Designing an antibody against cytochrome c oxidase subunit 6B-like protein new16

A tryptophan on a helix, with arginines and other aromatic residues for neighbours, marks this site on cytochrome c oxidase subunit 6B-like protein new16 from Microascales. The binder is an antibody Fv. All structures and effects on binding here are a prediction model's presumably reasonable guesses, and none has been measured.

Target sequence: MGLFGSSKEETRREAVRSGSAVPTRSERLLCWAARDAYFACLDANNIVNAHAEAAAAAAKCPAESKEFERDCARQWVKYFKDWRVADDARRKRIEKLEKEGAEPINLAVRPVN

Starting antibody: VH: EVQLQESGAELMKPGASVKISCKATGYSIGIQSMEWIKQRPGHSLEWIGEINEGLGLTYYNEKVKGKVTFTADASSNTAYMQLSSLTSEDSAVYYCAREYFGDSYWGQGTTLTVSS VL: DIELTQSPATLSVTPGDSVSLSCRASQSVGNKLHWYQQKSHESPRLLIKYASTLMSGIPSRFSGSGSGTDFTLSINSVETEDFGVYFCQQDKSDPLTFGGGTKLDIK

Predicted complex (target, then binder):
């Protein structure tokens, strides 16, 4: 890779991170792998909300956070962290209803395991 | 355990539209893509495209632009593929699939028959 | 589009024979080449990912080799459950493409 090629690669990475370019399949797969590694690290440290517990997340999962932010678009990083909080809340609501002997409330979705 | 359950077989007339569903269990379509694949009888597999509903992303094979529309409903964890202006060339088995680093899960297939 | 050409189109063999199935790409896909088996009236089943990595639960008589443009799926001592159609698939670039398939038939 010549000098010209290195400059193109750095421009491409920033275009994907900023959201000005749509990532390729390879780039999306790297992003999703980094997301899953970060979430696994958060799980191991009992962190659900990476925004509210930002200091703990940064202390416990620094390498995983770095790779996640490097390989994903910035707005995707935010979306996935937000999704994690929503998903946890949904799961906890379902668990509470099941412990109380109630059938899950008939919204459009039955719980997925 | 990831499972993908597709809607049942369809018999349609030319010119109609059809919507095929794929309900996922074991993962969320809000953070993972769903692939769609077509197989005509006696032919190989053709990639139709990919949807990631939570990210608002769809990727269509150029060969199917204008024919196919992907949608999804995150609350039911279900992806949809609509085919319009049906012709006999659309008669095929349609698969939804989720592939992720060494895992590959496929729906059971939806047979679409388009006849006069 | 990356075209995948499989050969032969059909192999007729007796159980116990060893076979090799070829897949050639129109341009390099690196190791982003995967092998599927499809039996009649079933969904495809992933056998080998990334050219040579055997999936869990797949018998060790299956193996894959190659990189770039030339790839081989080998079955050492074919068994009766192995009959069906085998497809290669690349995910190096969109659109994802599949080979035309090799049908493995009983002689």
């Amino acid at each position: 890779m010549g000098l010209f090629g290195s400059s193109k690669e750095e421009t491409r990475r920033e275009a994907v991170r900023s959201g000005s370019a749509v990532p390729t399949r390879s780039e999306r797969l790297l992003c999703w792998a980094a997301r899953d590694a970060y979430f696994a690290c958060l799980d191991a440290n009992n962190i659900v909300n990476a925004h509210a517990e930002a200091a703990a997340a940064a202390a416990k999962c620094p390498a995983e956070s770095k790779e996640f932010e490097r390989d994903c678009a910035r707005q995707w990083v935010k979306y996935f962290k937000d999704w994690r909080v929503a998903d946890d809340a949904r799961r906890k609501r379902i668990e509470k209803l099941e412990k109380e002997g109630a059938e899950p409330i008939n919204l459009a979705v039955r719980p997925v395991n | 355990e990831v499972q993908l359950q597709e809607s049942g077989a369809e018999l349609m007339k030319p010119g109609a539209s059809v919507k095929i569903s794929c309900k996922a269990t074991g993962y969320s379509i809000g953070i993972q893509s769903m692939e769609w694949i077509k197989q005509r009888p006696g032919h190989s597999l053709e990639w139709i495209g990919e949807i990631n509903e939570g990210l608002g992303l769809t990727y269509y094979n150029e060969k199917v632009k204008g024919k196919v529309t992907f949608t999804a409903d995150a609350s039911s964890n279900t992806a949809y593929m609509q085919l319009s202006s049906l012709t006999s060339e659309d008669s095929a088995v349609y698969y939804c699939a989720r592939e992720y680093f060494g895992d590959s899960y496929w729906g059971q297939g939806t047979t679409l028959t388009v006849s006069s | 589009d990356i075209e995948l050409t499989q050969s032969p189109a059909t192999l007729s063999v007796t159980p116990g024979d060893s076979v090799s199935l070829s897949c050639r790409a129109s341009q390099s896909v690196g190791n982003k080449l995967h092998w599927y088996q499809q039996k009649s009236h079933e969904s495809p089943r992933l056998l080998i990912k990334y050219a040579s990595t055997l999936m869990s639960g797949i018998p060790s008589r299956f193996s894959g080799s190659g990189s770039g443009t030339d790839f081989t799926l080998s079955i050492n001592s074919v068994e009766t459950e192995d009959f069906g159609v085998y497809f290669c698939q690349q995910d190096k670039s969109d659109p994802l493409t599949f080979g035309g398939g090799t049908k493995l038939d009983i002689k």

The prefixes H: and L: mark the antibody's heavy and light chains, and unprefixed residues belong to the target. Numbering is sequential along each chain.

1. H:Glu35 forms a salt bridge with Arg25, L:Leu96 lies against that arginine, and H:Gln32 grazes Trp32, Arg35 and Asp36. True or false: H:Gln32Leu, H:Glu35Lys and L:Leu96Met together would favor binding. Prediction: False; they would strongly disfavor it, so the starting antibody remains the working design. No reliable pose emerges. A lysine facing Arg25 plausibly turns attraction into repulsion, though the other mutations may contribute.

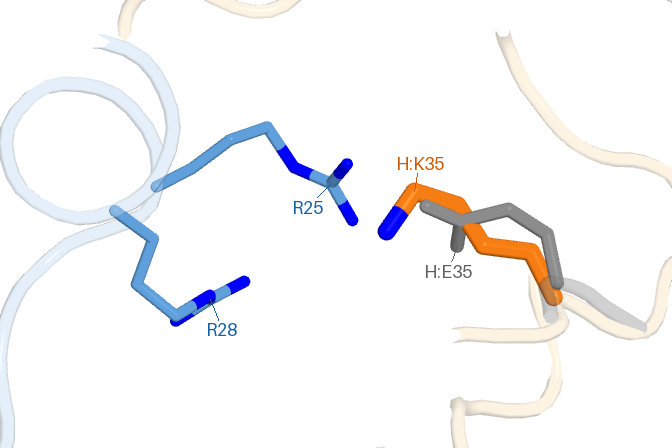
H:Glu35Lys overlaid on the earlier pose near Arg25 and Arg28, with the old side chain gray, the new one orange and target residues blue. Each close-up shows one of several predicted models, with close polar atoms joined by dashes; the text counts only contacts that most of the models share.

2. H:Asn52 brushes Trp32, H:Phe101 rests on Leu29 and Ala33, and L:Asp91 just reaches Arg25. Are H:Asn52Phe, H:Phe101Leu and L:Asp91Thr expected to enhance or reduce affinity? Prediction: They enhance it, and this becomes the working design. H:Phe52 packs against Trp32 and Phe80, H:Leu101 has no stable contact, and L:Thr91 stays marginal. The aromatic packing may explain the gain, but it is not tested alone.

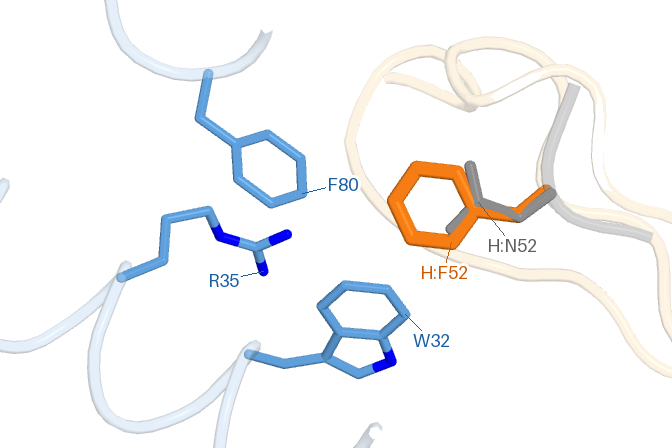
H:Asn52Phe with Trp32, Arg35 and Phe80.

3. H:Gly54 skims Tyr79, H:Leu55 nestles among Trp32, Trp76, Tyr79 and Phe80, and L:Leu96 contacts Arg25. Is binding impaired by H:Gly54Glu, H:Leu55Phe and L:Leu96Tyr? Prediction: Yes, severely. H:Glu54 pairs with Arg110, H:Phe55 meets Gln75, Trp76 and Tyr79, and L:Tyr96 hydrogen-bonds to Arg25. However, the antibody shifts, parting H:Tyr100 from Trp32 and breaking the H:Glu35 salt bridge. The larger side chains may not fit the earlier pose.

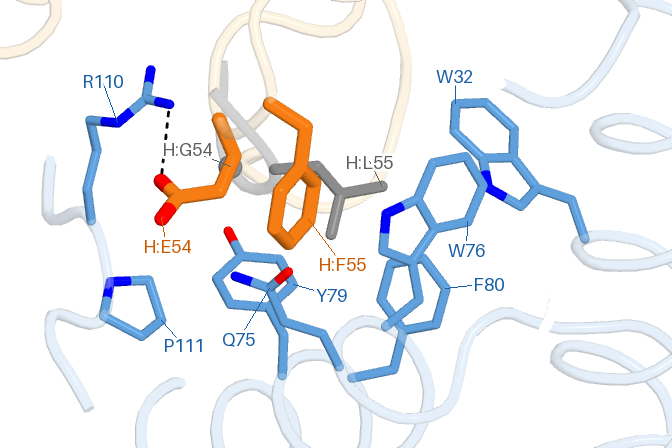
H:Leu55Phe and H:Gly54Glu with Trp76, Tyr79, Phe80 and Arg110.

4. H:Phe52 contacts Trp32 and Phe80, and H:Gly54 skims Tyr79. H:Tyr100 lies against Trp32 and Asp36, hydrogen-bonding to Asp36 and the backbone of Trp32 and Ala33. True or false: H:Phe52Pro, H:Gly54Ala and H:Tyr100Phe would favor binding. Prediction: False; they would greatly weaken it. The variant cannot be placed with confidence, perhaps because it gives up both an aromatic ring and a hydrogen-bonding hydroxyl.

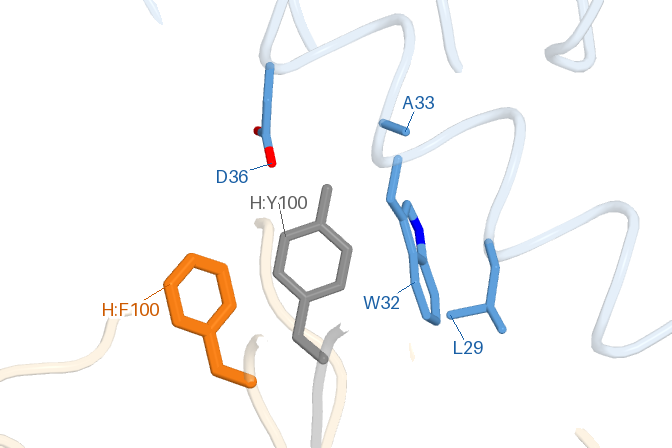
H:Tyr100Phe with Leu29, Trp32, Ala33 and Asp36.

5. H:Ser33 and L:Pro95 make no lasting target contact, while H:Tyr100 bonds to Trp32, Ala33 and Asp36. Are H:Ser33Phe, H:Tyr100His and L:Pro95Ser expected to enhance or reduce affinity? Prediction: They enhance it, and all join the working design. H:Phe33 presses on Arg28 and Trp32, H:His100 keeps the Trp32 packing and Asp36 bond, and L:Ser95 remains uninvolved. The pose shifts, bringing H:Leu101 onto Leu29 and letting the backbones of L:Ser93 and L:Asp94 bond to Arg25. These gains probably outweigh losses such as H:Leu55 leaving Trp32 and Phe80.

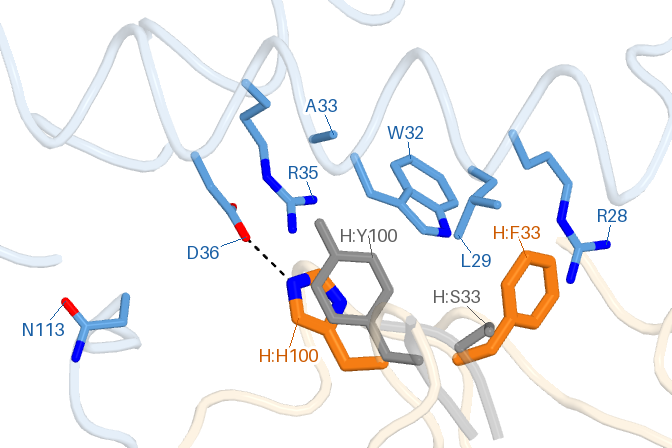
H:Tyr100His and H:Ser33Phe with Arg28, Trp32 and Asp36.

6. H:Gln32 has only glancing contact with Arg35 and Pro111. Is binding impaired by H:Gln32Tyr? Prediction: Not at all; it is enhanced, and the mutation is kept. The tyrosine merely grazes Arg35, so the contacts do not explain the gain.

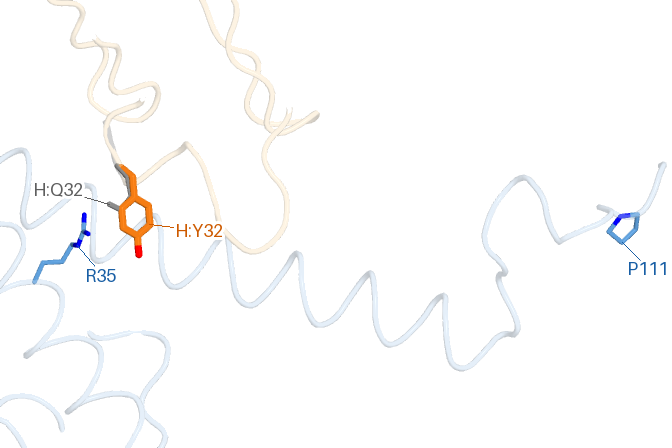
H:Gln32Tyr with Arg35 and Pro111.

7. L:Ser93 hydrogen-bonds to Arg25 through its backbone. True or false: relative to the working design, L:Ser93Gly would favor binding. Prediction: False; binding would be about the same, and serine stays. Glycine makes the same bond, which suggests the serine side chain adds little.

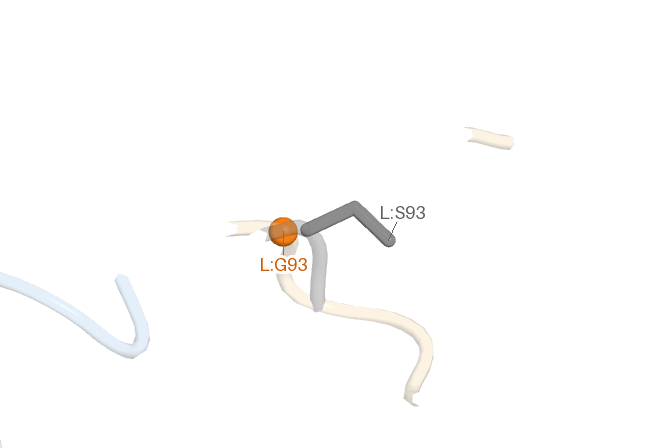
L:Ser93Gly, with no target residue close enough to be drawn.

8. H:Phe33 lies on Arg28 and Trp32, H:Glu50 forms salt bridges with Arg25 and Arg28, and L:Ser93 bonds to Arg25. Are H:Phe33Tyr, H:Glu50Arg and L:Ser93Gln expected to enhance or reduce affinity? Prediction: They reduce it sharply. No dependable pose is found. Placing a positive charge beside the target's arginines is a likely cause, though it is not isolated.

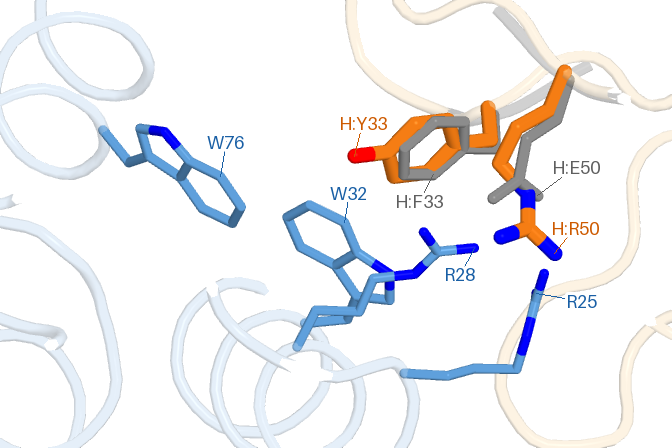
H:Phe33Tyr and H:Glu50Arg overlaid on the earlier pose, with Arg25, Arg28, Trp32 and Trp76.

9. H:Ser28 touches and hydrogen-bonds to Trp83, H:Tyr32 grazes Arg35, and H:Tyr59 brushes Val22 and Arg28. Is binding impaired by H:Ser28Thr, H:Tyr32Gly and H:Tyr59Trp? Prediction: Yes, greatly. H:Thr28 reaches Trp83, Asp87 and Arg90, and H:Trp59 settles on Val22. But the pose moves, taking H:His100 off Trp32 and Asp36 and H:Leu101 off Leu29. Gains at the rim seem not to repay losses at the centre.

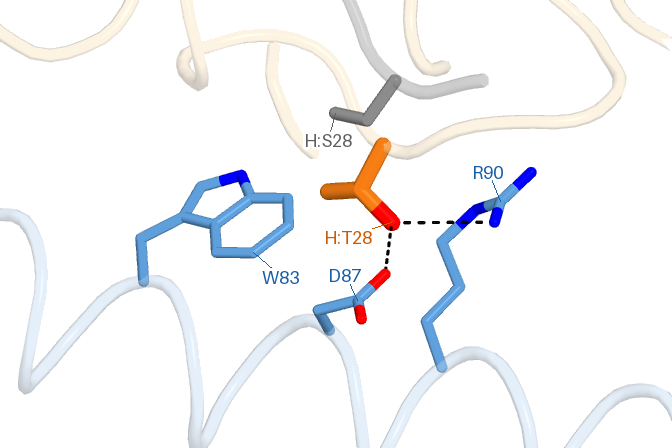
H:Ser28Thr with Trp83, Asp87 and Arg90.

10. H:Ser28 engages Trp83, H:His100 holds Trp32 and Asp36, and L:Leu96 rests on Arg25. True or false: H:Ser28His, H:His100Val and L:Leu96Asp would favor binding. Prediction: False; they would disfavor it. In a shifted pose, H:His28 keeps the Trp83 contacts and L:Asp96 pairs with Arg25, while H:Val100 only skims that arginine. Valine's side chain cannot hydrogen-bond to Asp36, which may cost more than new salt bridges supply.

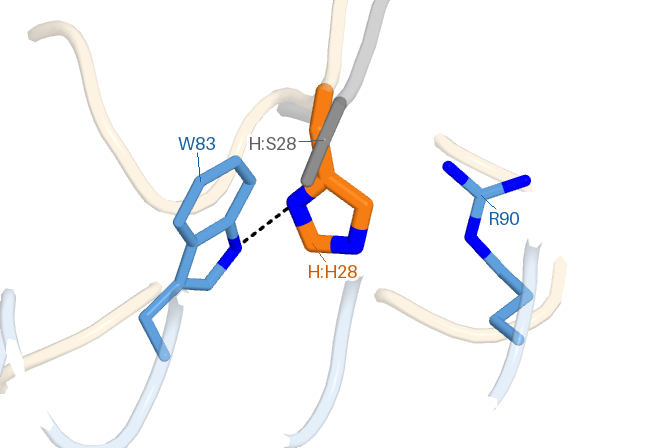
H:Ser28His with Trp83 and Arg90.

11. H:Leu57 contacts Trp76, H:Leu101 covers Leu29, Trp32 and Ala33, and L:Leu96 meets Arg25. Are H:Leu57Tyr, H:Leu101Phe and L:Leu96Thr expected to enhance or reduce affinity? Prediction: They reduce it. H:Tyr57 adds a hydrogen bond to Trp76 and L:Thr96 stays on Arg25, but H:Phe101 hardly reaches Leu29. The antibody moves and H:His100 loses its Asp36 bond, suggesting a poorer fit along that helix.

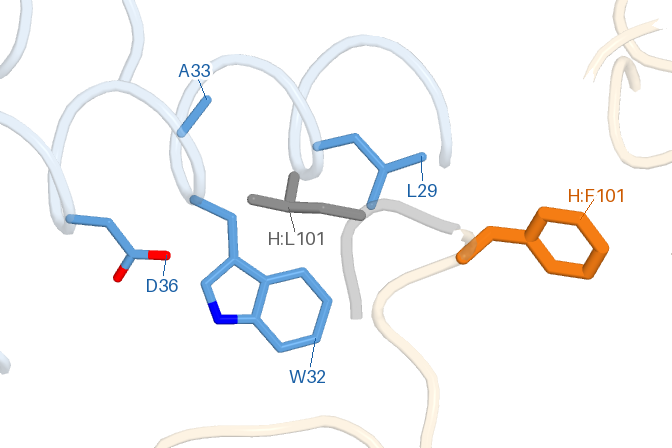
H:Leu101Phe with Leu29, Trp32, Ala33 and Asp36.

12. H:Ser28 bonds to Trp83, H:Leu55 sits against Trp76 and Tyr79, and L:Lys92 grazes Ser26. Is binding impaired by H:Ser28Arg, H:Leu55Val and L:Lys92Ala? Prediction: Yes, it is impaired. H:Arg28 lies on Trp83 without the hydrogen bond and comes close to Arg90. H:Val55 keeps leucine's partners, and L:Ala92 has no stable contact. Repulsion between the arginines may contribute.

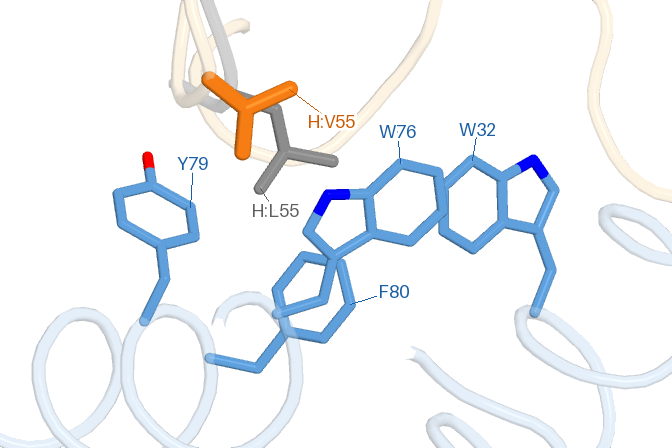
H:Leu55Val with Trp32, Trp76, Tyr79 and Phe80.

13. H:Leu55 packs against Trp76 and Tyr79. True or false: H:Leu55Asn alone would favor binding. Prediction: False; it would disfavor it. Asparagine retains only Trp76, and H:Leu101 loses Trp32, although H:Phe52 picks up Trp76 and Tyr79. A polar amide probably suits this aromatic patch less well than a similarly sized hydrocarbon.

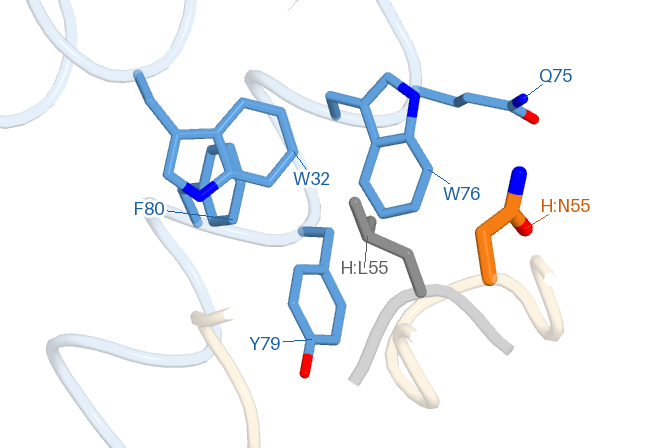
H:Leu55Asn with Trp76, Tyr79 and Phe80.

14. H:Leu55 contacts Trp76 and Tyr79, H:Leu57 also meets Trp76, and L:Ser93 bonds to Arg25. Are H:Leu55Asp, H:Leu57Tyr and L:Ser93Ala expected to enhance or reduce affinity? Prediction: They reduce it greatly. H:Asp55 pairs with Arg28 and keeps Trp76 but loses Tyr79, H:Tyr57 trades Trp76 for Arg28, and L:Ala93 only brushes Arg25. The salt bridge apparently cannot make up for the lost hydrophobic packing and backbone bond.

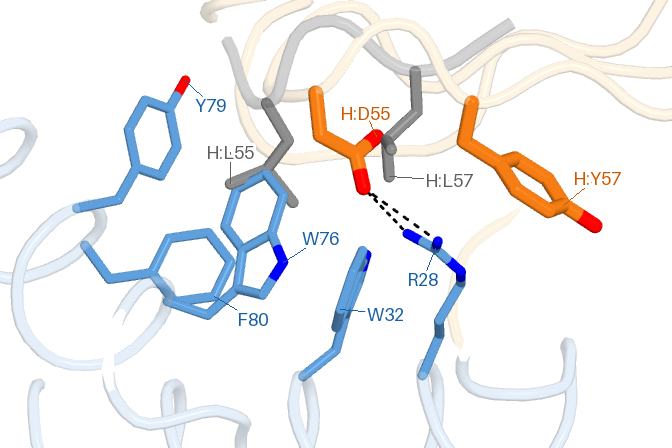
H:Leu55Asp and H:Leu57Tyr with Arg28, Trp76 and Tyr79.

15. H:Ile31 fits against Arg35, Phe80 and Trp83, H:Glu35 now only skims Arg25 and Arg28, and H:Leu55 covers Trp76 and Tyr79. Is binding impaired by H:Ile31Phe, H:Glu35Gln and H:Leu55Gly? Prediction: Yes, severely. H:Phe31 keeps isoleucine's contacts and adds Phe39, H:Gln35 stays marginal, and H:Gly55 scarcely reaches Trp76. Removing the leucine side chain is a plausible cause, in line with variant 13.

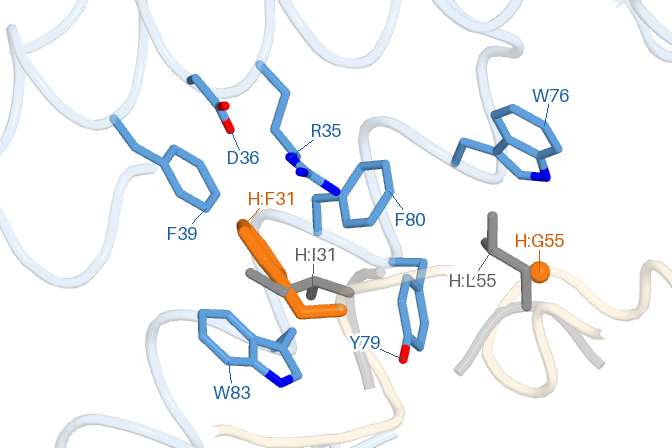
H:Ile31Phe and H:Leu55Gly with Arg35, Phe39, Trp76, Tyr79 and Trp83.

16. H:Tyr32 grazes Arg35, H:Gly54 skims Tyr79, and H:Leu101 covers Leu29, Trp32 and Ala33. True or false: H:Tyr32Arg, H:Gly54Phe and H:Leu101Gln would favor binding. Prediction: False; they would strongly disfavor it. H:Arg32 takes over Trp32 and Asp36 from H:His100 but sits near the like-charged Arg35. H:Phe54 meets Tyr79, while H:Gln101 finds no steady partner. Repulsion, competition for Asp36 and lost packing could all contribute.

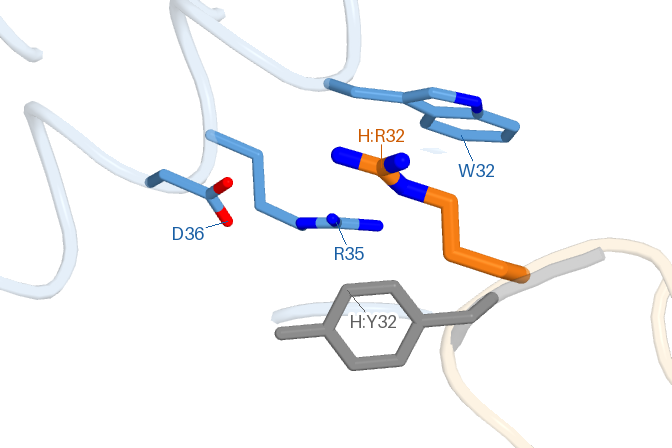
H:Tyr32Arg with Trp32, Arg35 and Asp36.

17. H:Phe33, H:His100 and H:Leu101 all touch Trp32, and between them reach Arg28, Leu29, Ala33 and Asp36. Are the reversions H:Phe33Ser, H:His100Tyr and H:Leu101Phe expected to enhance or reduce affinity? Prediction: They reduce it sharply. H:Tyr100 preserves histidine's contacts, but H:Ser33 lacks the packing with Arg28 and H:Phe101 lacks that with Trp32. The replaced residues probably fit this helix better as a group.

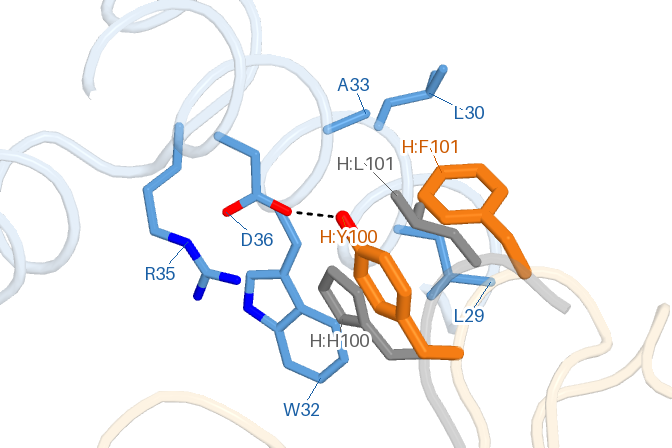
H:Leu101Phe and H:His100Tyr with Leu29, Trp32, Ala33 and Asp36.

18. The backbone of H:Gly30 bonds to Tyr79, L:Lys32 brushes Ser26 and Leu29, and L:Lys92 grazes Ser26. Is binding impaired by H:Gly30Leu, L:Lys32Met and L:Lys92Leu? Prediction: No, it is roughly preserved, and the working design stays unchanged. H:Leu30 keeps the backbone bond and adds contact with Trp83, while L:Met32 and L:Leu92 remain peripheral. These side chains seem to matter little on balance.

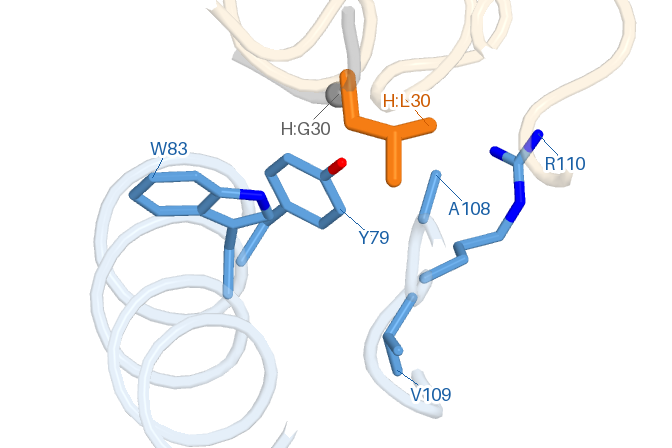
H:Gly30Leu with Tyr79 and Trp83.

The best design is variant 6, which carries H:Gln32Tyr, H:Ser33Phe, H:Asn52Phe, H:Tyr100His, H:Phe101Leu, L:Asp91Thr and L:Pro95Ser. It is predicted to bind far better than the starting antibody, with a confidently modelled interface.

Final antibody: VH: EVQLQESGAELMKPGASVKISCKATGYSIGIYFMEWIKQRPGHSLEWIGEIFEGLGLTYYNEKVKGKVTFTADASSNTAYMQLSSLTSEDSAVYYCAREHLGDSYWGQGTTLTVSS VL: DIELTQSPATLSVTPGDSVSLSCRASQSVGNKLHWYQQKSHESPRLLIKYASTLMSGIPSRFSGSGSGTDFTLSINSVETEDFGVYFCQQTKSDSLTFGGGTKLDIK

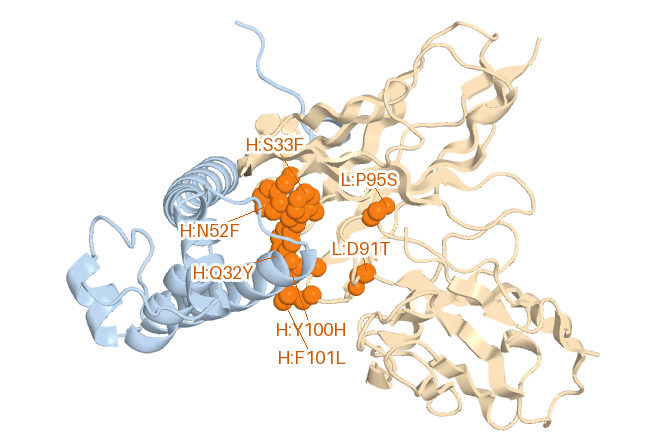
The final complex, with the target pale blue, the antibody pale orange and side chains that differ from the start as orange spheres.

What does this target want from a binder? The predictions favor surrounding Trp32 with aromatic rings at H:Phe33 and H:Phe52, an aliphatic side chain at H:Leu101, and a ring that can hydrogen-bond to Asp36 at H:His100. On the neighbouring aromatic surface they favor medium-sized hydrophobic residues: H:Leu55 on Trp76 and Tyr79, H:Leu57 on Trp76, and H:Ile31 on Phe80 and Trp83, with small, polar H:Ser28 bonding to Trp83. Arg25 and Arg28 are met by acidic H:Glu50, and Arg25 also by L:Leu96 and the backbones of L:Ser93 and L:Asp94. H:Tyr32 is favored for reasons its contacts do not reveal.

The predictions disfavor positive charges near the target's arginines, polar or smaller replacements for H:Leu55, and new rim contacts gained at the expense of Trp32 and Asp36. Most of these preferences are inferred from combined mutations; those for H:Tyr32 over glutamine and H:Leu55 over asparagine rest on single changes.